The target is a bacterial antitoxin SocA-like Panacea domain-containing protein, with the sequence: MVSDRKLSELIVYLGQHPGVHNLGLTKLWKLIFFIDAKAVRDLGDPVTGSEFIKYGHGPVPSRGDKFLRKLVKSREVTSSQRTVAGKTLNEVKAVRPADLSVFSFEERQLIDAVCADLGRKTAFALSELSHKEPSWHYAKMLEKLSPELIAYGQKEDAEGL

The starting design is a 63-residue minibinder: MTLLEMVRNIPLFYILNYLVRELGSYEAAYKELEETAKTASPKEKFKIKGFLIVAKGEIEAEQ

This is the structural model for those sequences.
Amino acid sequence: MVSDRKLSELIVYLGQHPGVHNLGLTKLWKLIFFIDAKAVRDLGDPVTGSEFIKYGHGPVPSRGDKFLRKLVKSREVTSSQRTVAGKTLNEVKAVRPADLSVFSFEERQLIDAVCADLGRKTAFALSELSHKEPSWHYAKMLEKLSPELIAYGQKEDAEGL
Amino acid sequence: MTLLEMVRNIPLFYILNYLVRELGSYEAAYKELEETAKTASPKEKFKIKGFLIVAKGEIEAEQ
Repeated sequence: MVSDRKLSELIVYLGQHPGVHNLGLTKLWKLIFFIDAKAVRDLGDPVTGSEFIKYGHGPVPSRGDKFLRKLVKSREVTSSQRTVAGKTLNEVKAVRPADLSVFSFEERQLIDAVCADLGRKTAFALSELSHKEPSWHYAKMLEKLSPELIAYGQKEDAEGL
Repeated sequence: MTLLEMVRNIPLFYILNYLVRELGSYEAAYKELEETAKTASPKEKFKIKGFLIVAKGEIEAEQ
């Protein structure tokens, strides 16, 4: 089940996280995907419980844009254009501190670990990483990723098995 | 080991590769997993659904 408060506060938290650089929309949605995927695998339940849709640059939470627009309208985050290496980045930054009390201790540790691991990678690198997920690979374009494959579709030591 | 025991304990791609090797095709693996799901618990059915999605994707890719 999707938690409206957890999705909102995660967007705010990622928008202020010291481990996350150049937070554009592609990176934002990929980080939320990897956080939920790791949470279901490691903790048994996703953090936000978002439904993810297959897009060309990887999974996108179906409600992500709606929640981001609400946070921008209420001035809880900013979404502004910045030019980086000649390309436009729609950068998201927090205006207020996230309310971390909505997350359990284990969820907070997991979010921070994903940010430390992935938050400095480029949007392109995260997109390419997401293409390796069976949940993305076996979905149809513009349709929902299988929660079953997000949870259990991870490949193990036997590559290609 | 039974297929249900494998589903509980072994990663998806190991099981699927094993079934394709032993049964000869993704179509055969798909049918075996469907049959196995009939006696599976709700948690096992959830996991097997992921296997079926992968097998179906591979069957379609062969066409």

The site lies in the target's C-terminal region, where P134, Y138, P147, E148, L149 and Y152 present a largely helical surface of mixed nonpolar, aromatic and acidic character. Helix 4 of the starting binder runs along it, while P11, F13 and N17, in and just before binder helix 2, reach toward the end of the target chain. All structures and effects described here are computed predictions, and none has been measured in the laboratory.

## Variant 1: I10L/L16V

The double mutation I10L/L16V is expected to enhance affinity and becomes the working design. Neither binder position 10, in a loop, nor position 16, in helix 2, holds a stable target contact before or after, although binder F13 gains one with target G153. These conservative exchanges may adjust how helix 2 sits, but their contributions cannot be separated.

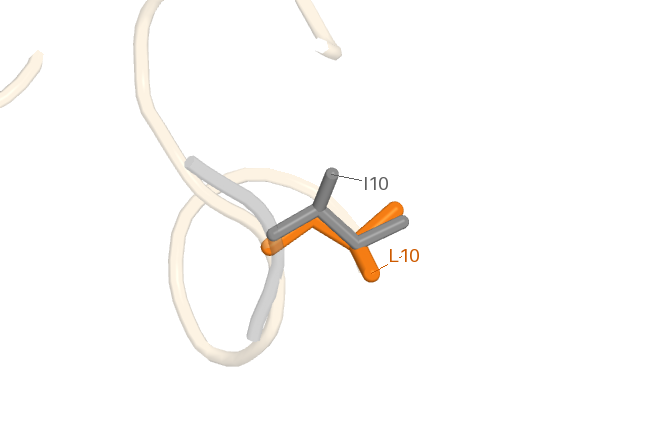
The I10L mutation, with the old side chain gray and the new one orange; target residues, blue in close-ups, are too distant to appear here. In every panel, a dashed line is a polar contact in that particular model; the text goes by what most predictions agree on, which may be fewer bonds.

## Variant 2: I53W

With I53W, a large reduction in affinity is expected, so isoleucine stays. Binder I53, in helix 4, rests against target L149, whereas the variant cannot be placed reliably on the target. The bulky indole probably does not fit a space suited to an aliphatic side chain.

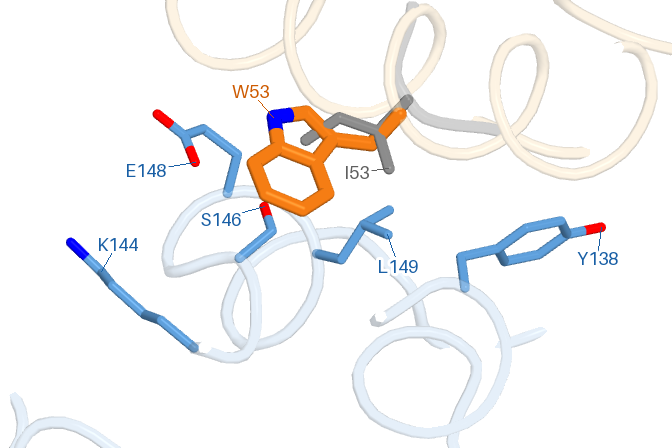
I53W laid onto the earlier design's pose, near target Y138, E148 and L149.

## Variant 3: L12Y

L12Y is expected to reduce affinity sharply and is discarded. In the working design, L12 of helix 2 lies against target Y152. Tyrosine leaves no dependable model of the complex, which suggests that its larger, rigid ring is hard to accommodate.

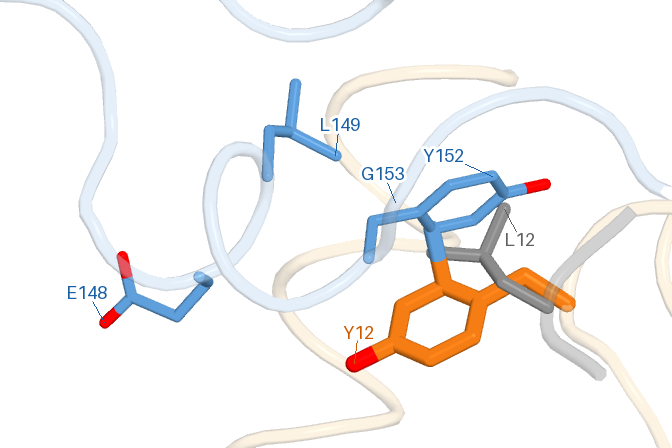
L12Y beside target E148, L149, Y152 and G153.

## Variant 4: G50A

The mutation G50A is expected to enhance affinity and is carried forward. Glycine in binder helix 4 only grazes target E148 and L149, while alanine packs against both. The added methyl group plausibly fills a small gap, and alanine's greater helix propensity may also steady this binding helix.

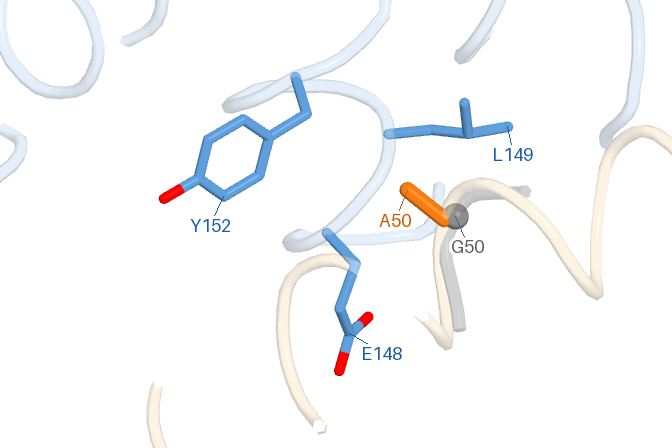
G50A with target E148, L149 and Y152.

## Variant 5: K49Y

For K49Y, the expectation is much lower affinity, and lysine is retained. Binder K49, in helix 4, lies along target E148 and forms a salt bridge with it; with tyrosine, no reliable binding arrangement emerges. Loss of the charge pair is a likely cause, though the ring's bulk could contribute.

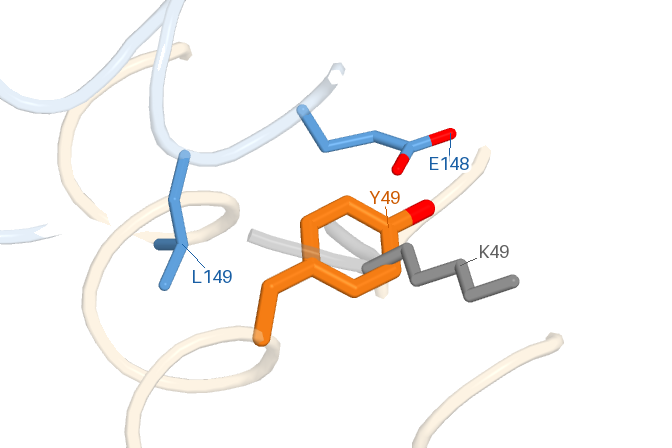
K49Y next to target E148 and L149.

## Variant 6: A40G

A40G is expected to leave affinity essentially unchanged and is not adopted. This binder loop position makes no persistent target contact as either residue, consistent with its methyl group being dispensable.

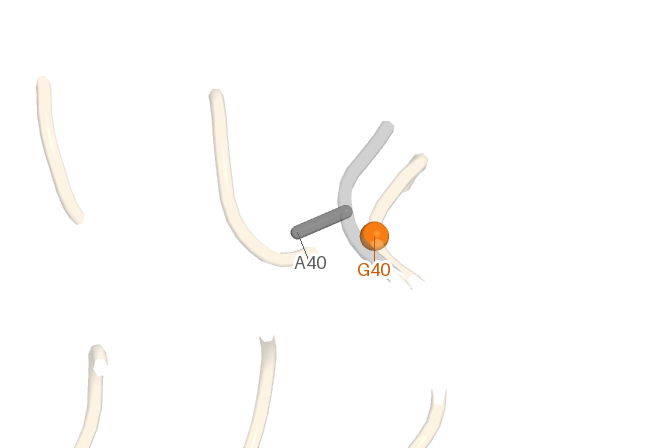
A40G, with no target residue near enough to be drawn.

## Variant 7: L12K

Introducing L12K is expected to reduce affinity greatly, so the working design stands. The leucine contact with target Y152 disappears, and lysine merely brushes target E156 and D157. Binder F13 also loses target P134 and K155. Proximity to acidic residues appears to be poor compensation for nonpolar packing.

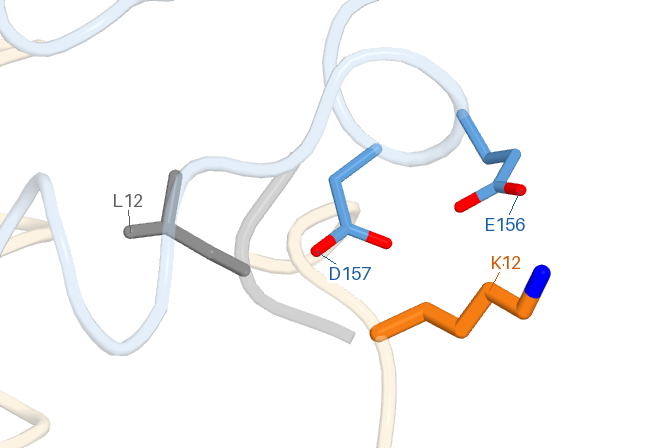
L12K near target E156 and D157, with the old binder laid onto the new pose.

## Variant 8: K47E

A steep fall in affinity is expected from K47E, which is set aside. Both residues contact target Y152 from binder helix 4, but their surroundings change. Binder F46 trades target Y152 for A151, and binder F13 loses target K155. Meanwhile, binder L10 gains a backbone hydrogen bond to target Y152, and binder L12 reaches target P134. These gains evidently do not compensate, perhaps because a flexible, positive side chain better suits this acidic region.

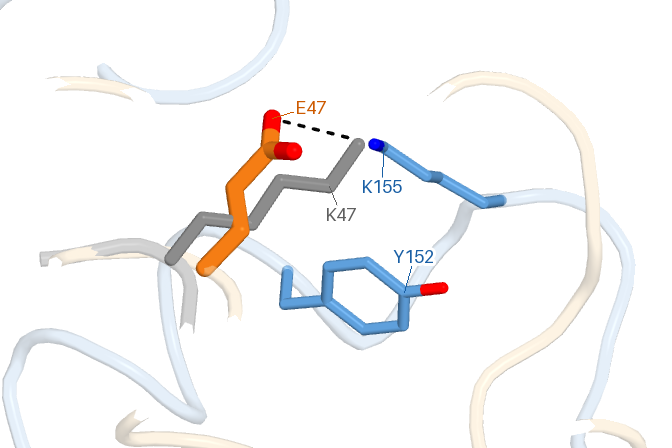
K47E alongside target Y152 and K155.

## Variant 9: L12M

L12M is expected to reduce affinity, and leucine remains. Methionine contacts target L149 and G153 in place of Y152. Hydrophobicity alone therefore seems insufficient, as the unbranched chain settles differently from leucine.

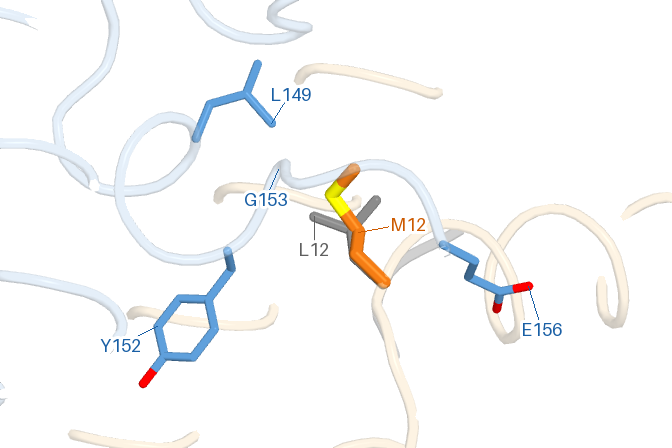
L12M among target L149, Y152, G153 and E156.

## Variant 10: F13N

Affinity is expected to decline with F13N, which is not kept. Phenylalanine in binder helix 2 spans target P134, G153 and K155, whereas asparagine only skims target E156. The small polar amide presumably cannot replace the ring's broad packing surface.

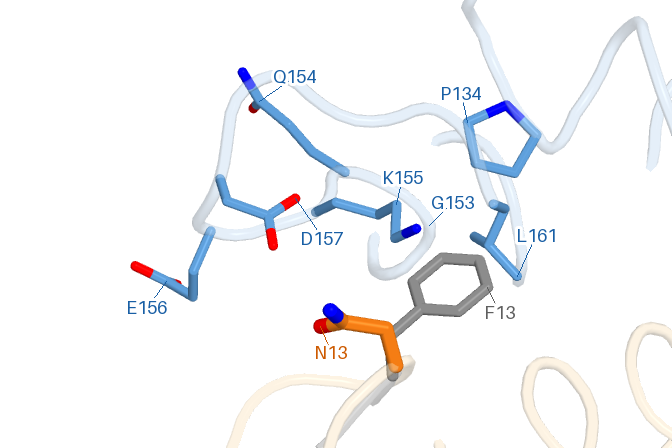
F13N with nearby target residues, including P134, G153, K155 and E156.

## Variant 11: K47F

The mutation K47F is expected to reduce affinity substantially and is dropped. Phenylalanine preserves the contact with target Y152, while binder F46 gains target A151 and binder F13 loses target K155. These modest changes do not readily explain so large an effect. Taken with K47E, the result suggests that lysine's charge or flexibility matters beyond simply touching the tyrosine.

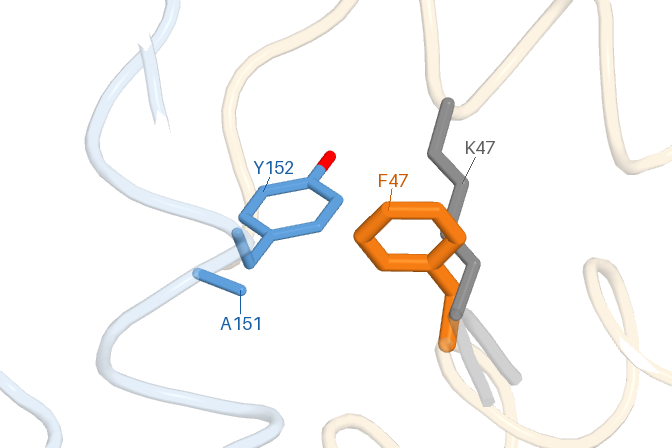
K47F beside target A151 and Y152.

## Variant 12: F51M

F51M is expected to enhance affinity and joins the working design. Although it lies in binder helix 4, position 51 has no lasting target contact as either residue. Binder F46 does gain a contact with target A151, so the more pliable methionine may act indirectly by letting the helix seat differently.

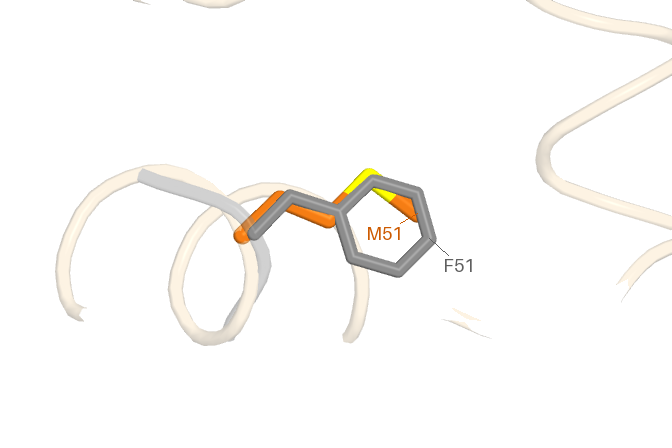
F51M, with no target residue within drawing range.

## Variant 13: P11F/F46K

Together, P11F/F46K are expected to reduce affinity, and neither is retained. Binder loop position 11 exchanges target D157 for E156, E159 and L161. In binder helix 4, F46 covers target E148, A151 and Y152, of which lysine keeps only E148. Binder L12 and F13 gain backbone hydrogen bonds to target E156, while F13 loses target K155. Lost aromatic packing at position 46 may outweigh the gains, but neither mutation is tested alone.

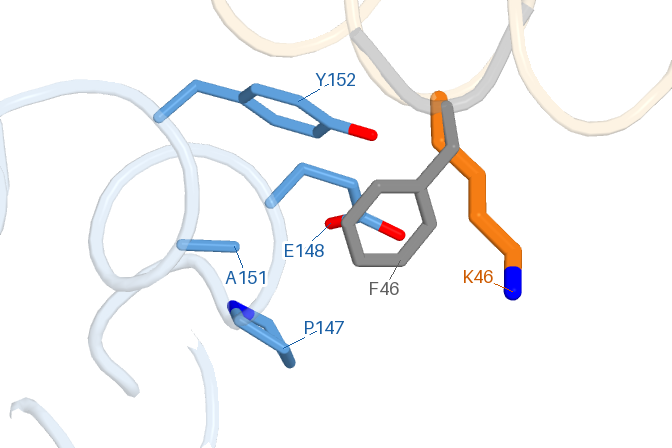
F46K with target P147, E148, A151 and Y152.

## Variant 14: P11R

Little change in affinity is expected from P11R, so proline stays. Arginine maintains the contact with target D157 and adds a salt bridge to it. Binder L10 also reaches target L161, while binder F46 loses target A151. The changes may offset one another, or the cost of desolvating the charges may cancel the new bridge's benefit.

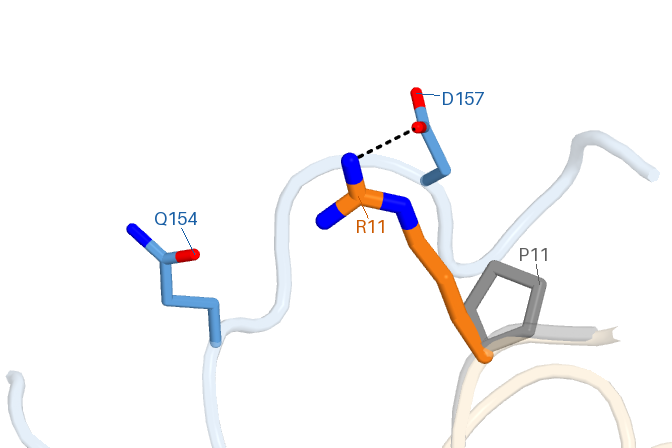
P11R near target Q154 and D157.

## Variant 15: A50E

A50E is expected to reduce affinity severely and is rejected. Binder A50 sits against target E148 and L149, and the glutamate variant finds no convincing position on the target. A space that accepts a methyl group is probably too tight for glutamate, whose charge would also repel target E148.

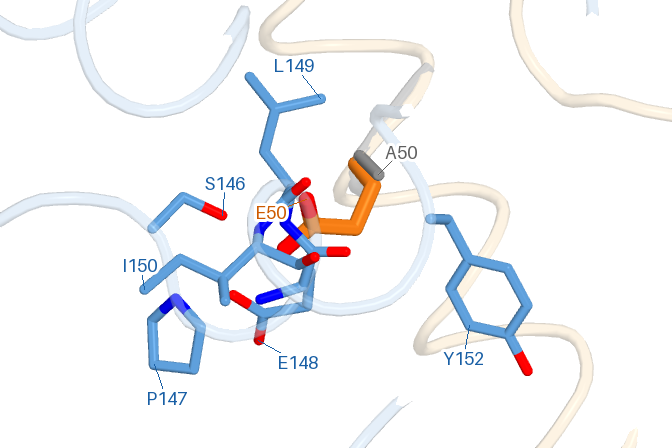
A50E laid onto the earlier design's pose, near target E148, L149 and Y152.

## Variant 16: L12D

With L12D, affinity is expected to drop markedly, leaving the working design unaltered. Aspartate still touches target Y152, but the binder shifts: its F13 loses target P134 and Y138, and its F46 loses target Y152. A short, charged side chain seems unable to support the arrangement that leucine allows.

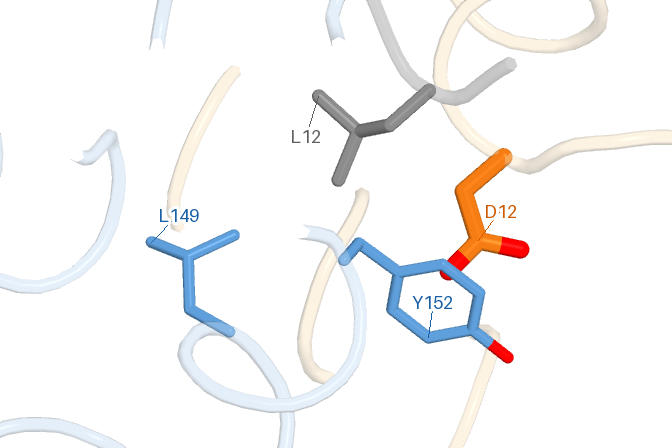
L12D next to target L149 and Y152.

## Variant 17: L12F

The mutation L12F is expected to reduce affinity strongly and is not carried forward. Phenylalanine keeps target Y152 and adds L149, yet binder V54 loses that same L149, and binder F13 loses target Y138 and G153. The ring appears to gain contact at its neighbours' expense, in keeping with the result for tyrosine.

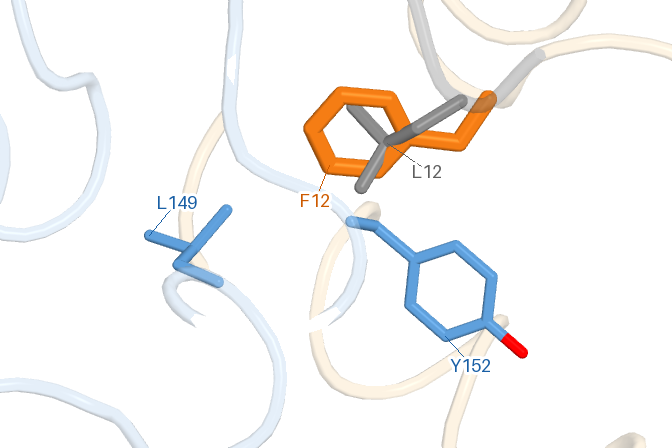
L12F beside target L149 and Y152.

## Variant 18: Y18L

Y18L is expected to preserve affinity at about the same level, and tyrosine is kept. Neither side chain engages the target consistently from this position in binder helix 2, which may explain the tolerance.

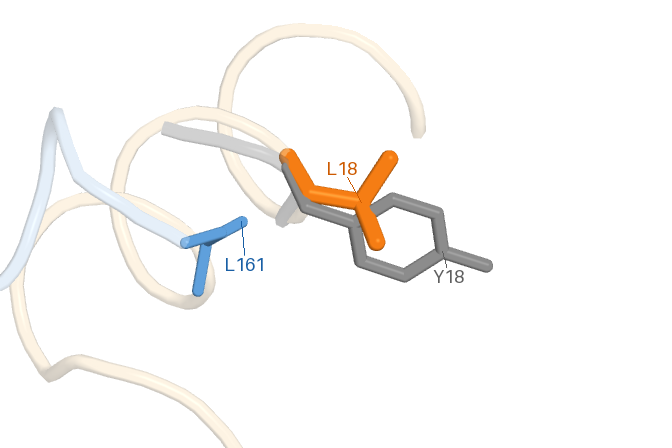
Y18L with target L161.

## The resulting design and the target's preferences

The best design overall carries I10L/L16V/G50A/F51M and has the sequence: MTLLEMVRNLPLFYIVNYLVRELGSYEAAYKELEETAKTASPKEKFKIKAMLIVAKGEIEAEQ

Its interface is modelled with confidence, and its affinity is expected to be far higher than that of the starting design. Among its mutated residues, only A50 contacts the target steadily.

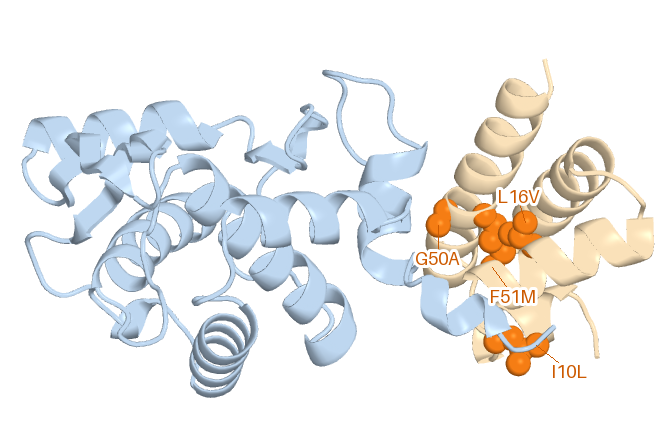
The whole final complex, with the target pale blue, the binder pale orange and the side chains that differ from the start as orange spheres.

The predictions favor a binder whose helix 4 lays nonpolar side chains across the site: F46 on target E148, A151 and Y152, I53 on target L149, and V54 on target Y138 and L149. Polar interactions border this strip, with binder K49 forming a salt bridge to target E148 and binder E58 a hydrogen bond to target Y138. The roles of binder V54 and E58 rest on modelled contacts alone, and F46 is changed only as part of a pair. Binder position 50 prefers alanine to glycine or glutamate, and position 47 prefers lysine to glutamate or phenylalanine.

In binder helix 2, the predictions favor leucine at position 12, against target Y152, over every alternative tried, and an aromatic ring over a small amide at position 13. They argue against aromatic replacements at binder positions 12, 47, 49 and 53, either charge at 12, and acidic residues at 47 and 50. Additional contacts do not by themselves raise predicted affinity, whereas modest hydrophobic exchanges next to the contacting residues, such as F51M, can do so.